# Editing a nanobody against a CheW-like domain

The target was a CheW-like domain-containing protein from Betaproteobacteria.

Target sequence: MTPRDSSIESMMGAIDAGAEQAQALLLEYRRGHHVALPPHTVQDHLALTGLLDAPDAPYYCVGNMVWQGETLPVWDLNALLRAYADVKAPAASHVLVIAYQAVPGASLQYHALCAPAELPDIMVSDDMQCALPADSDLWPLIAISCFSHEGRAVPVLDTARLCLLRDA

Starting nanobody, numbered sequentially along the chain: QVQLQESGGGLVQAGGSLRLSCAASGNTSSIDLMGWYRQAPGKEREFVAGIYGDGTYYADSVKGRFTISRDNAKNTVYLQMNSLKPEDTAVYYCAALVRKPLKRYWGQGTQVTVSS

All structures and binding effects described here came from computational prediction rather than measurement.

## CDR2 and its neighbouring loops

The binder with Y52W and L102G was predicted to be a weaker hit than the starting template. Its Y52 had rested on target P140 and L141, and its CDR3 L102 on target Y60 and L80. Tryptophan adds bulk and glycine removes a side chain, so either could have spoiled the fit. No reliable complex emerged to tell them apart.

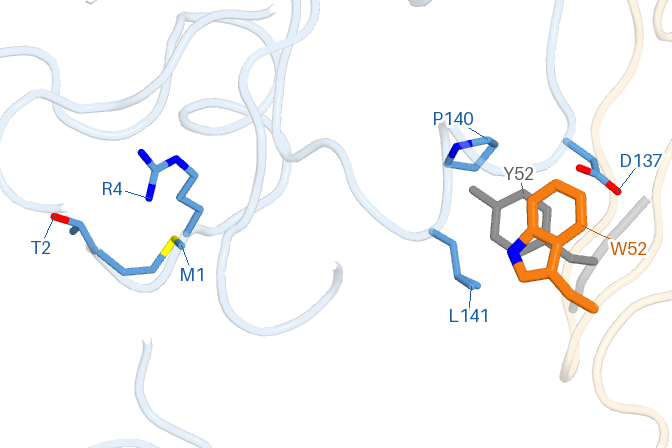
Y52W near target P140 and L141, with the old side chain gray, the new one orange and target residues blue. The close-ups each come from a single predicted structure, whose polar contacts are dashed; the text goes by what most predictions agree on, which may be fewer bonds.

After L33F, Y52F, T56I and L97I, the modelled binder held the target more loosely than the template did. In the binder, CDR1 L33 had lain against target D137, L97 had grazed target L138 and L141, and T56 had lacked a lasting contact. These edits enlarged or reshaped side chains, or removed hydroxyls, but the uncertain structure singled out no cause.

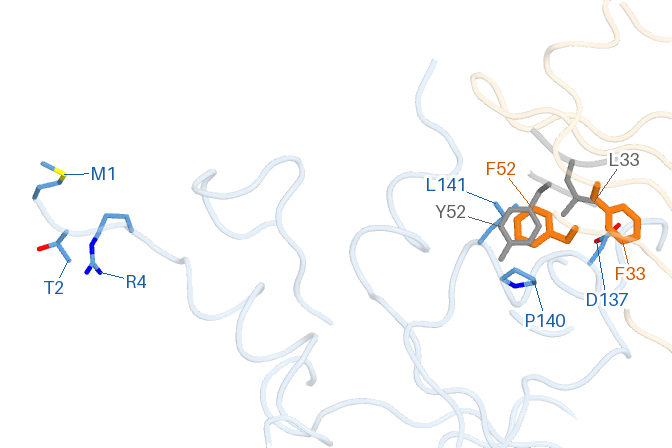
Y52F and L33F near target D137, P140 and L141.

Under Y57H, predicted interaction with the target was essentially unaffected. Like tyrosine, the histidine lay against target L132 and P140 and hydrogen-bonded to the target's P133 backbone, so a smaller ring apparently sufficed. The binder's R45 backbone hydrogen bond and W106 packing with target Y84 disappeared without evident cost. The template kept Y57.

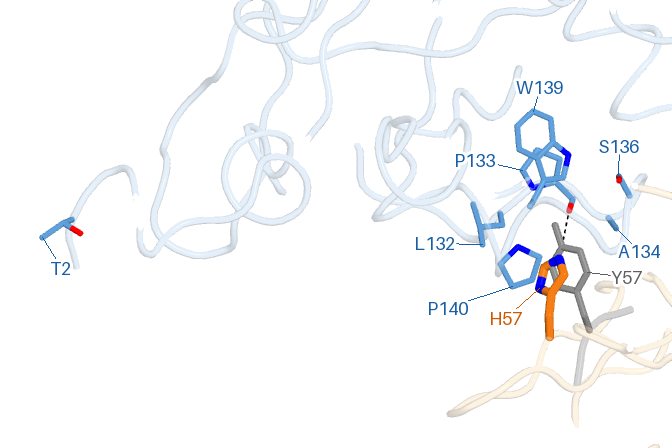
Y57H beside target L132, P133 and P140.

For Y57N, computed affinity was flat too, and the template stayed. The short asparagine gave up the ring's packing and hydrogen bond, only brushing target P133, A134 and S136. Those tyrosine contacts therefore seemed to contribute little overall.

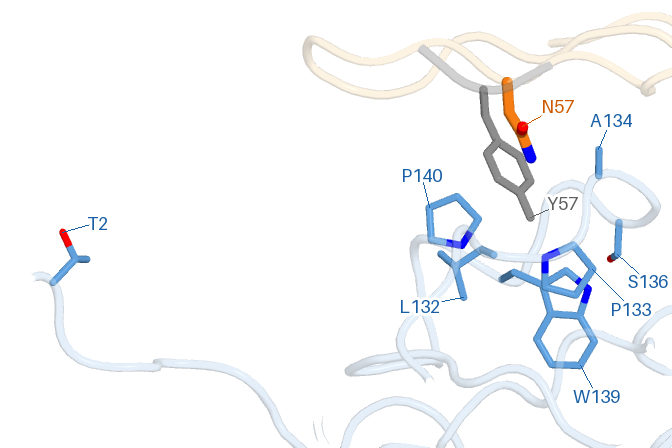
Y57N beside target P133, A134 and S136.

## CDR3 and the surface around target D137

When the binder took on R104N, its predicted engagement was impaired. This CDR3 arginine had formed a salt bridge with target D137, hydrogen-bonded to target Y59 and leaned on target A83. The variant could not be placed reliably, probably because asparagine has neither the reach nor the positive charge for that role.

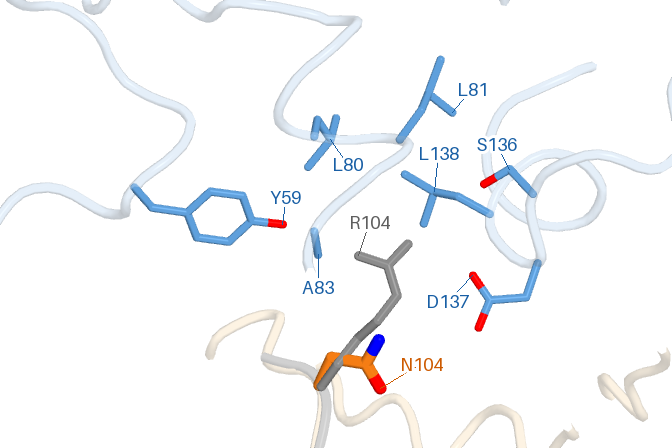
R104N laid onto the earlier design's pose, near target Y59, A83 and D137.

The binder with L33S, Y57Q, V98D and K100G was a stronger predicted hit and became the template. Its S33 let go of target D137, Q57 settled against target A134, and G100 lost the lysine's faint contact with target L165, D167 and A168. Position 98 had no persistent partner before or after.

The binder also shifted. Its L102 met target L141 and its R104 met target L138, while R45 left target Y84. Binder R99 moved off target L165 and close to the similarly charged target R161. The new seating may explain the gain, but no single edit could be credited.

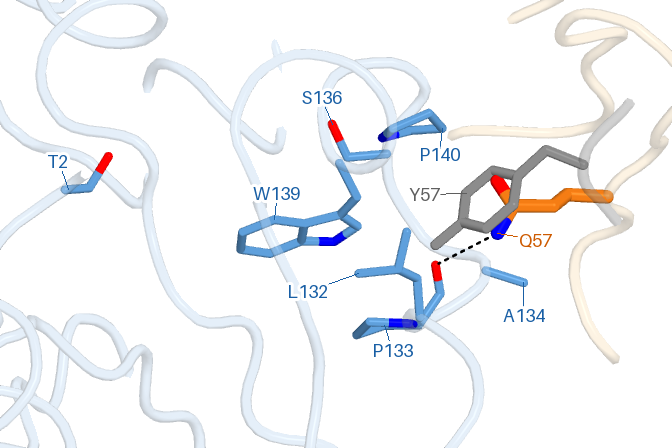
Y57Q near target L132, A134 and P140.

After R104N in this new template, the binder was predicted to hold on far more loosely. The arginine had by now formed salt bridges with target D137 and D167, packed against target L138, and paired its backbone with target R166 and A168. Asparagine could in principle keep the backbone bonds, so the failure to find a dependable complex pointed to the long, charged side chain.

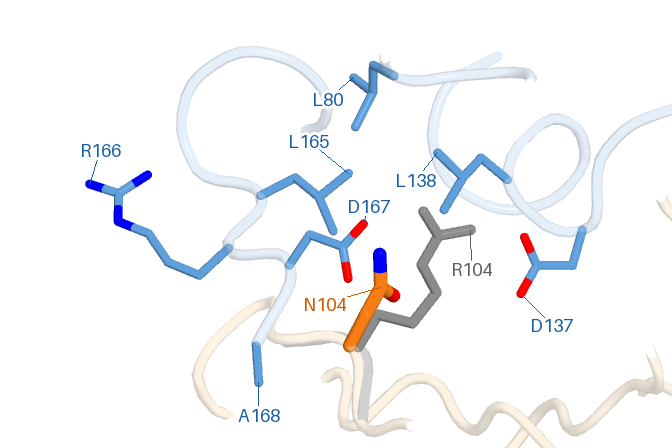
R104N laid onto the earlier design's pose, among target D137, L138 and D167.

## CDR2 and the flanks of CDR3

Under Y52R with Y105L, modelled interaction was about unchanged, and neither edit was kept. Binder Y52 had packed against target D137 and P140, whereas arginine hydrogen-bonded to the D137 backbone and lay on target L141. Binder L105 lost the tyrosine's light touch on target A168. The pose moved, returning binder L102 from target L141 to Y60 and L80, and the gains and losses apparently balanced.

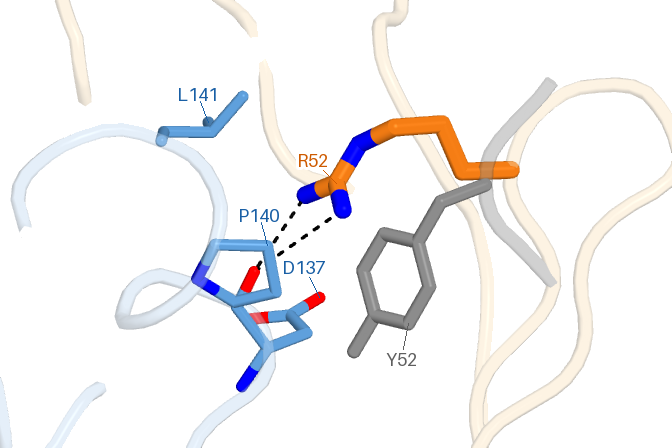
Y52R near target D137, P140 and L141, with the old binder laid onto the new pose.

With the reversions Q57Y and D98V, computed affinity dropped sharply and no credible complex formed. Binder Q57 had rested on target A134, while D98 had no regular partner. Tyrosine may have fitted the shifted pose less well than the original one, or aspartate may have supported CDR3 indirectly. The paired edits left this unresolved.

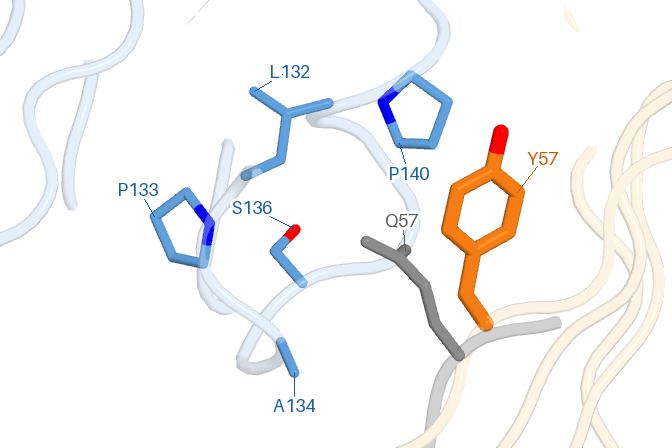
Q57Y near target P133, A134 and P140.

Once the binder took on D54G, its predicted engagement was enhanced, and this variant became the template. Neither residue at this CDR2 position touched the target consistently, so contacts did not explain the gain. Glycine may have eased the loop's turn, or losing a negative charge may have helped near an acidic surface.

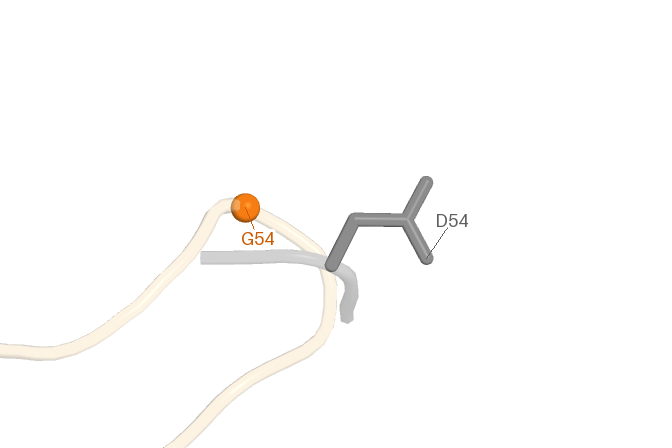
D54G, with no target residue close enough to be drawn.

## The loops facing target L141 and A134

The binder with S33R, Q57N, G100K and L102I was a far weaker predicted hit than the template. Its L102 had packed against target L141 and L164 and made a backbone hydrogen bond with target R166. Isoleucine branches nearer the backbone and might have disturbed this. However, the variant also shortened the side chain facing target A134 and added positive charges at positions without stable contacts. Its placement was too uncertain to assign blame.

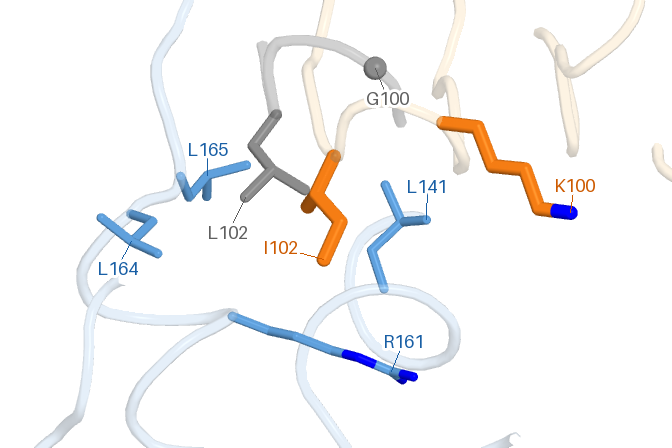
L102I and G100K near target L141, R161, L164 and L165.

After D32S, G53S, Q57Y and L102F, the expected hold on the target was much looser, with no trustworthy pose. Binder D32 and G53 had no lasting target contacts, though they could have shaped their loops. The new rings may have crowded target A134, where binder Q57 had sat, or target L141 and L164, where binder L102 had fitted.

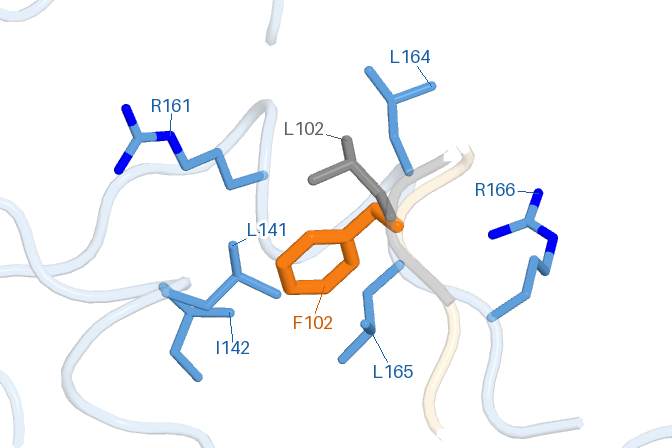
L102F laid onto the earlier design's pose, near target L141, L164 and R166.

Under A59V with L97N, predicted interaction was strongly disfavoured and the binder found no clear seat. Its L97 had packed against target D137, L138 and L141, a largely hydrophobic spot where a polar amide would probably be costly to bury. Its A59 had only skimmed target A134, although the larger valine could also have contributed.

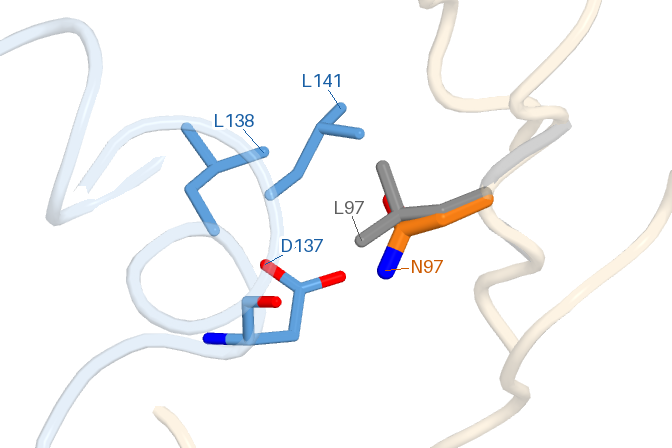
L97N laid onto the earlier design's pose, beside target D137, L138 and L141.

## Target R161, L141 and the N-terminus

With Y58D and R99M, computed affinity went up, and both edits entered the template. Binder R99 had sat near target R161, whereas the neutral methionine packed against target L141. Trading repulsion for hydrophobic contact was a plausible benefit, though it was not tested alone. Binder position 58 just grazed target A134 either way.

Elsewhere, binder Y52 and Q57 reached target M1, and Y52 hydrogen-bonded to the target's T2 backbone. In exchange, binder L97, L102 and W106 lost their packing on target D137, L141 and D167, respectively.

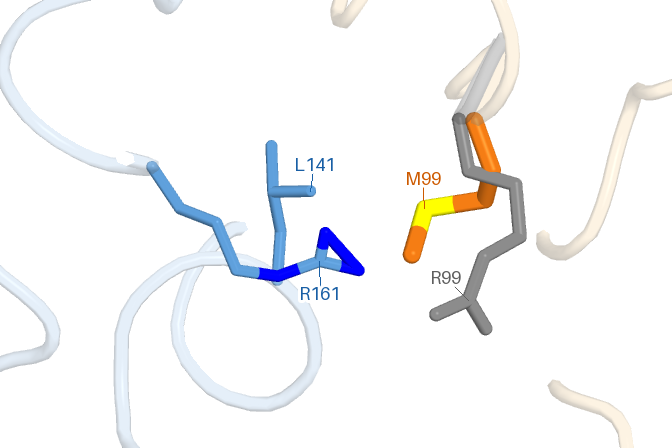
R99M beside target L141 and R161.

When the binder took on M99I, its modelled engagement improved again, and the edit was carried forward. Isoleucine made only light contact with target R4 and L141, less than methionine's packing on L141. But binder L102 regained target L141, and binder D32 formed a salt bridge with target R4. The compact side chain probably helped by letting its neighbours settle.

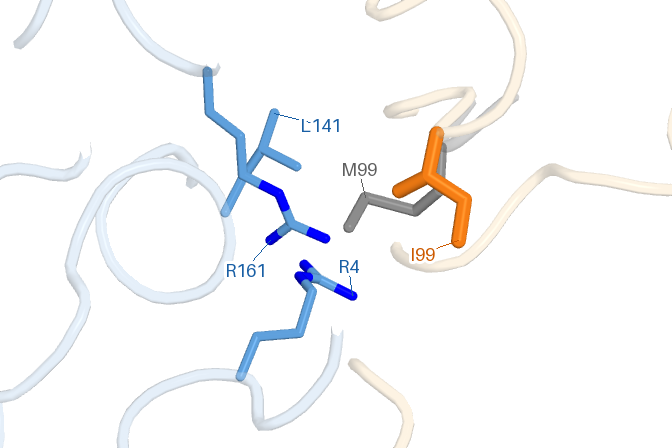
M99I near target R4, L141 and R161.

The binder with D32S alone was predicted to be a far weaker hit than the template, and its pose was unreliable. Serine cannot supply the negative charge that had paired with target R4. This suggested that binder D32, earlier without a steady partner, had become an anchor.

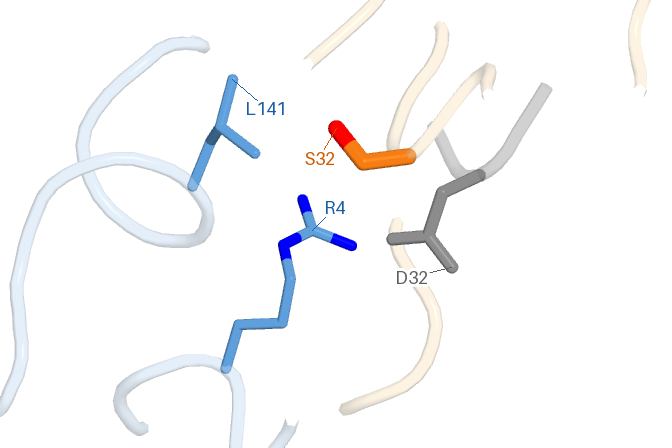
D32S laid onto the earlier design's pose, near target R4 and L141.

After T28I and D58Y, the binder's computed grip was far looser than the template's. Its position 28 made no sustained contact and position 58 still only grazed target A134, so direct contacts explained little. The pose shifted, however. Binder D32 lost target R4, and binder Y52 and Q57 left target M1. New packing on target D137, P140 and L141 apparently did not compensate.

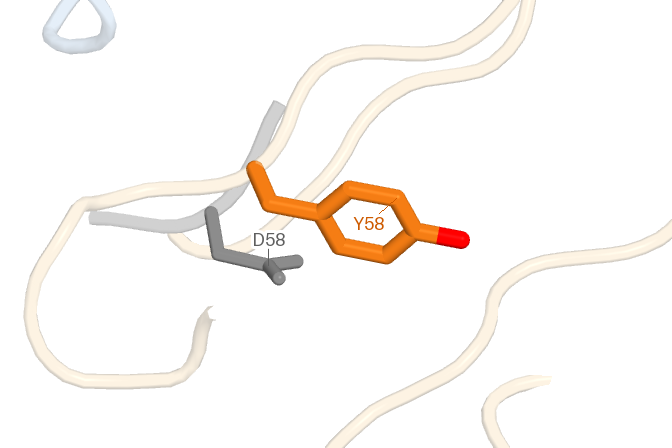
D58Y, with no target residue close enough to be drawn.

Under I99L with Y105N, modelled interaction was strongly disfavoured. Binder L99 packed more fully against target L141 than isoleucine had, but N105 lost the tyrosine's contact with target A168. The binder moved, gaining contact with target L165 and A83, while its framework Y37 lost a hydrogen bond to the target's D137 backbone and its E44 and F47 left target Y84 and S136. Either edit could have unseated it.

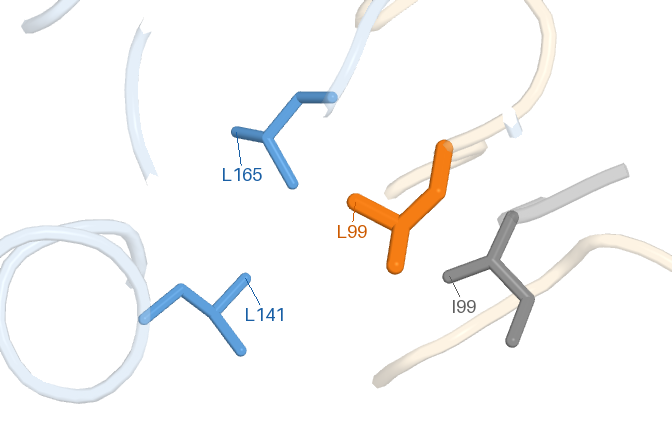
I99L near target L141 and L165, with the old binder laid onto the new pose.

## What the predictions favour against this target

The best design was the template reached with M99I. It carried L33S, D54G, Y57Q, Y58D, V98D, R99I and K100G, had a confidently modelled interface, and ranked far above the start in predicted binding.

Final sequence: QVQLQESGGGLVQAGGSLRLSCAASGNTSSIDSMGWYRQAPGKEREFVAGIYGGGTQDADSVKGRFTISRDNAKNTVYLQMNSLKPEDTAVYYCAALDIGPLKRYWGQGTQVTVSS

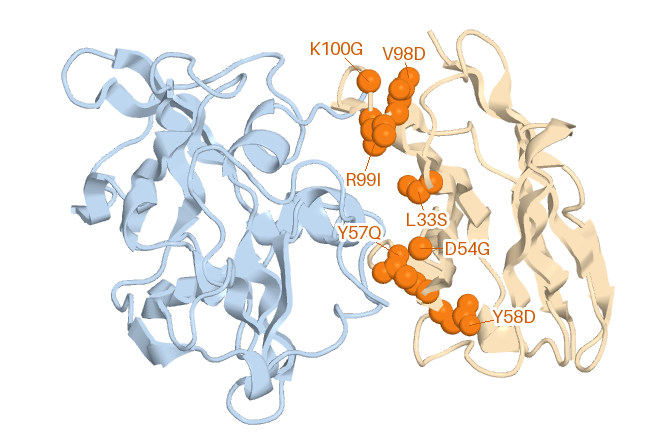
The whole final complex, with the target pale blue, the binder pale orange and side chains that differ from the start as orange spheres.

Single edits gave the clearest guidance. The predictions favoured a long, positive arginine at binder position 104, reaching target D137 and D167, and an aspartate at 32, facing target R4. They also preferred isoleucine over methionine at 99, and glycine over aspartate at 54.

The rest of the support came from combined edits and modelled contacts. Binder leucines 97 and 102 covered the hydrophobic patch of target L138, L141 and L164, while Y52 and Q57 met the target's N-terminus and Y105 rested on target A168. In the unedited framework, Y37 and F47 held the target's A134–D137 loop, and E44, R45 and W106 engaged its R82–Y84 stretch.

The predictions argued most clearly against removing the charge at binder position 32 or 104. More tentatively, they discouraged a positive residue at 99 near target R161, a polar one at 97, reshaping L102, and restoring tyrosine at 57 or 58. Extra local packing was a poor guide when the binder's wider contacts were lost.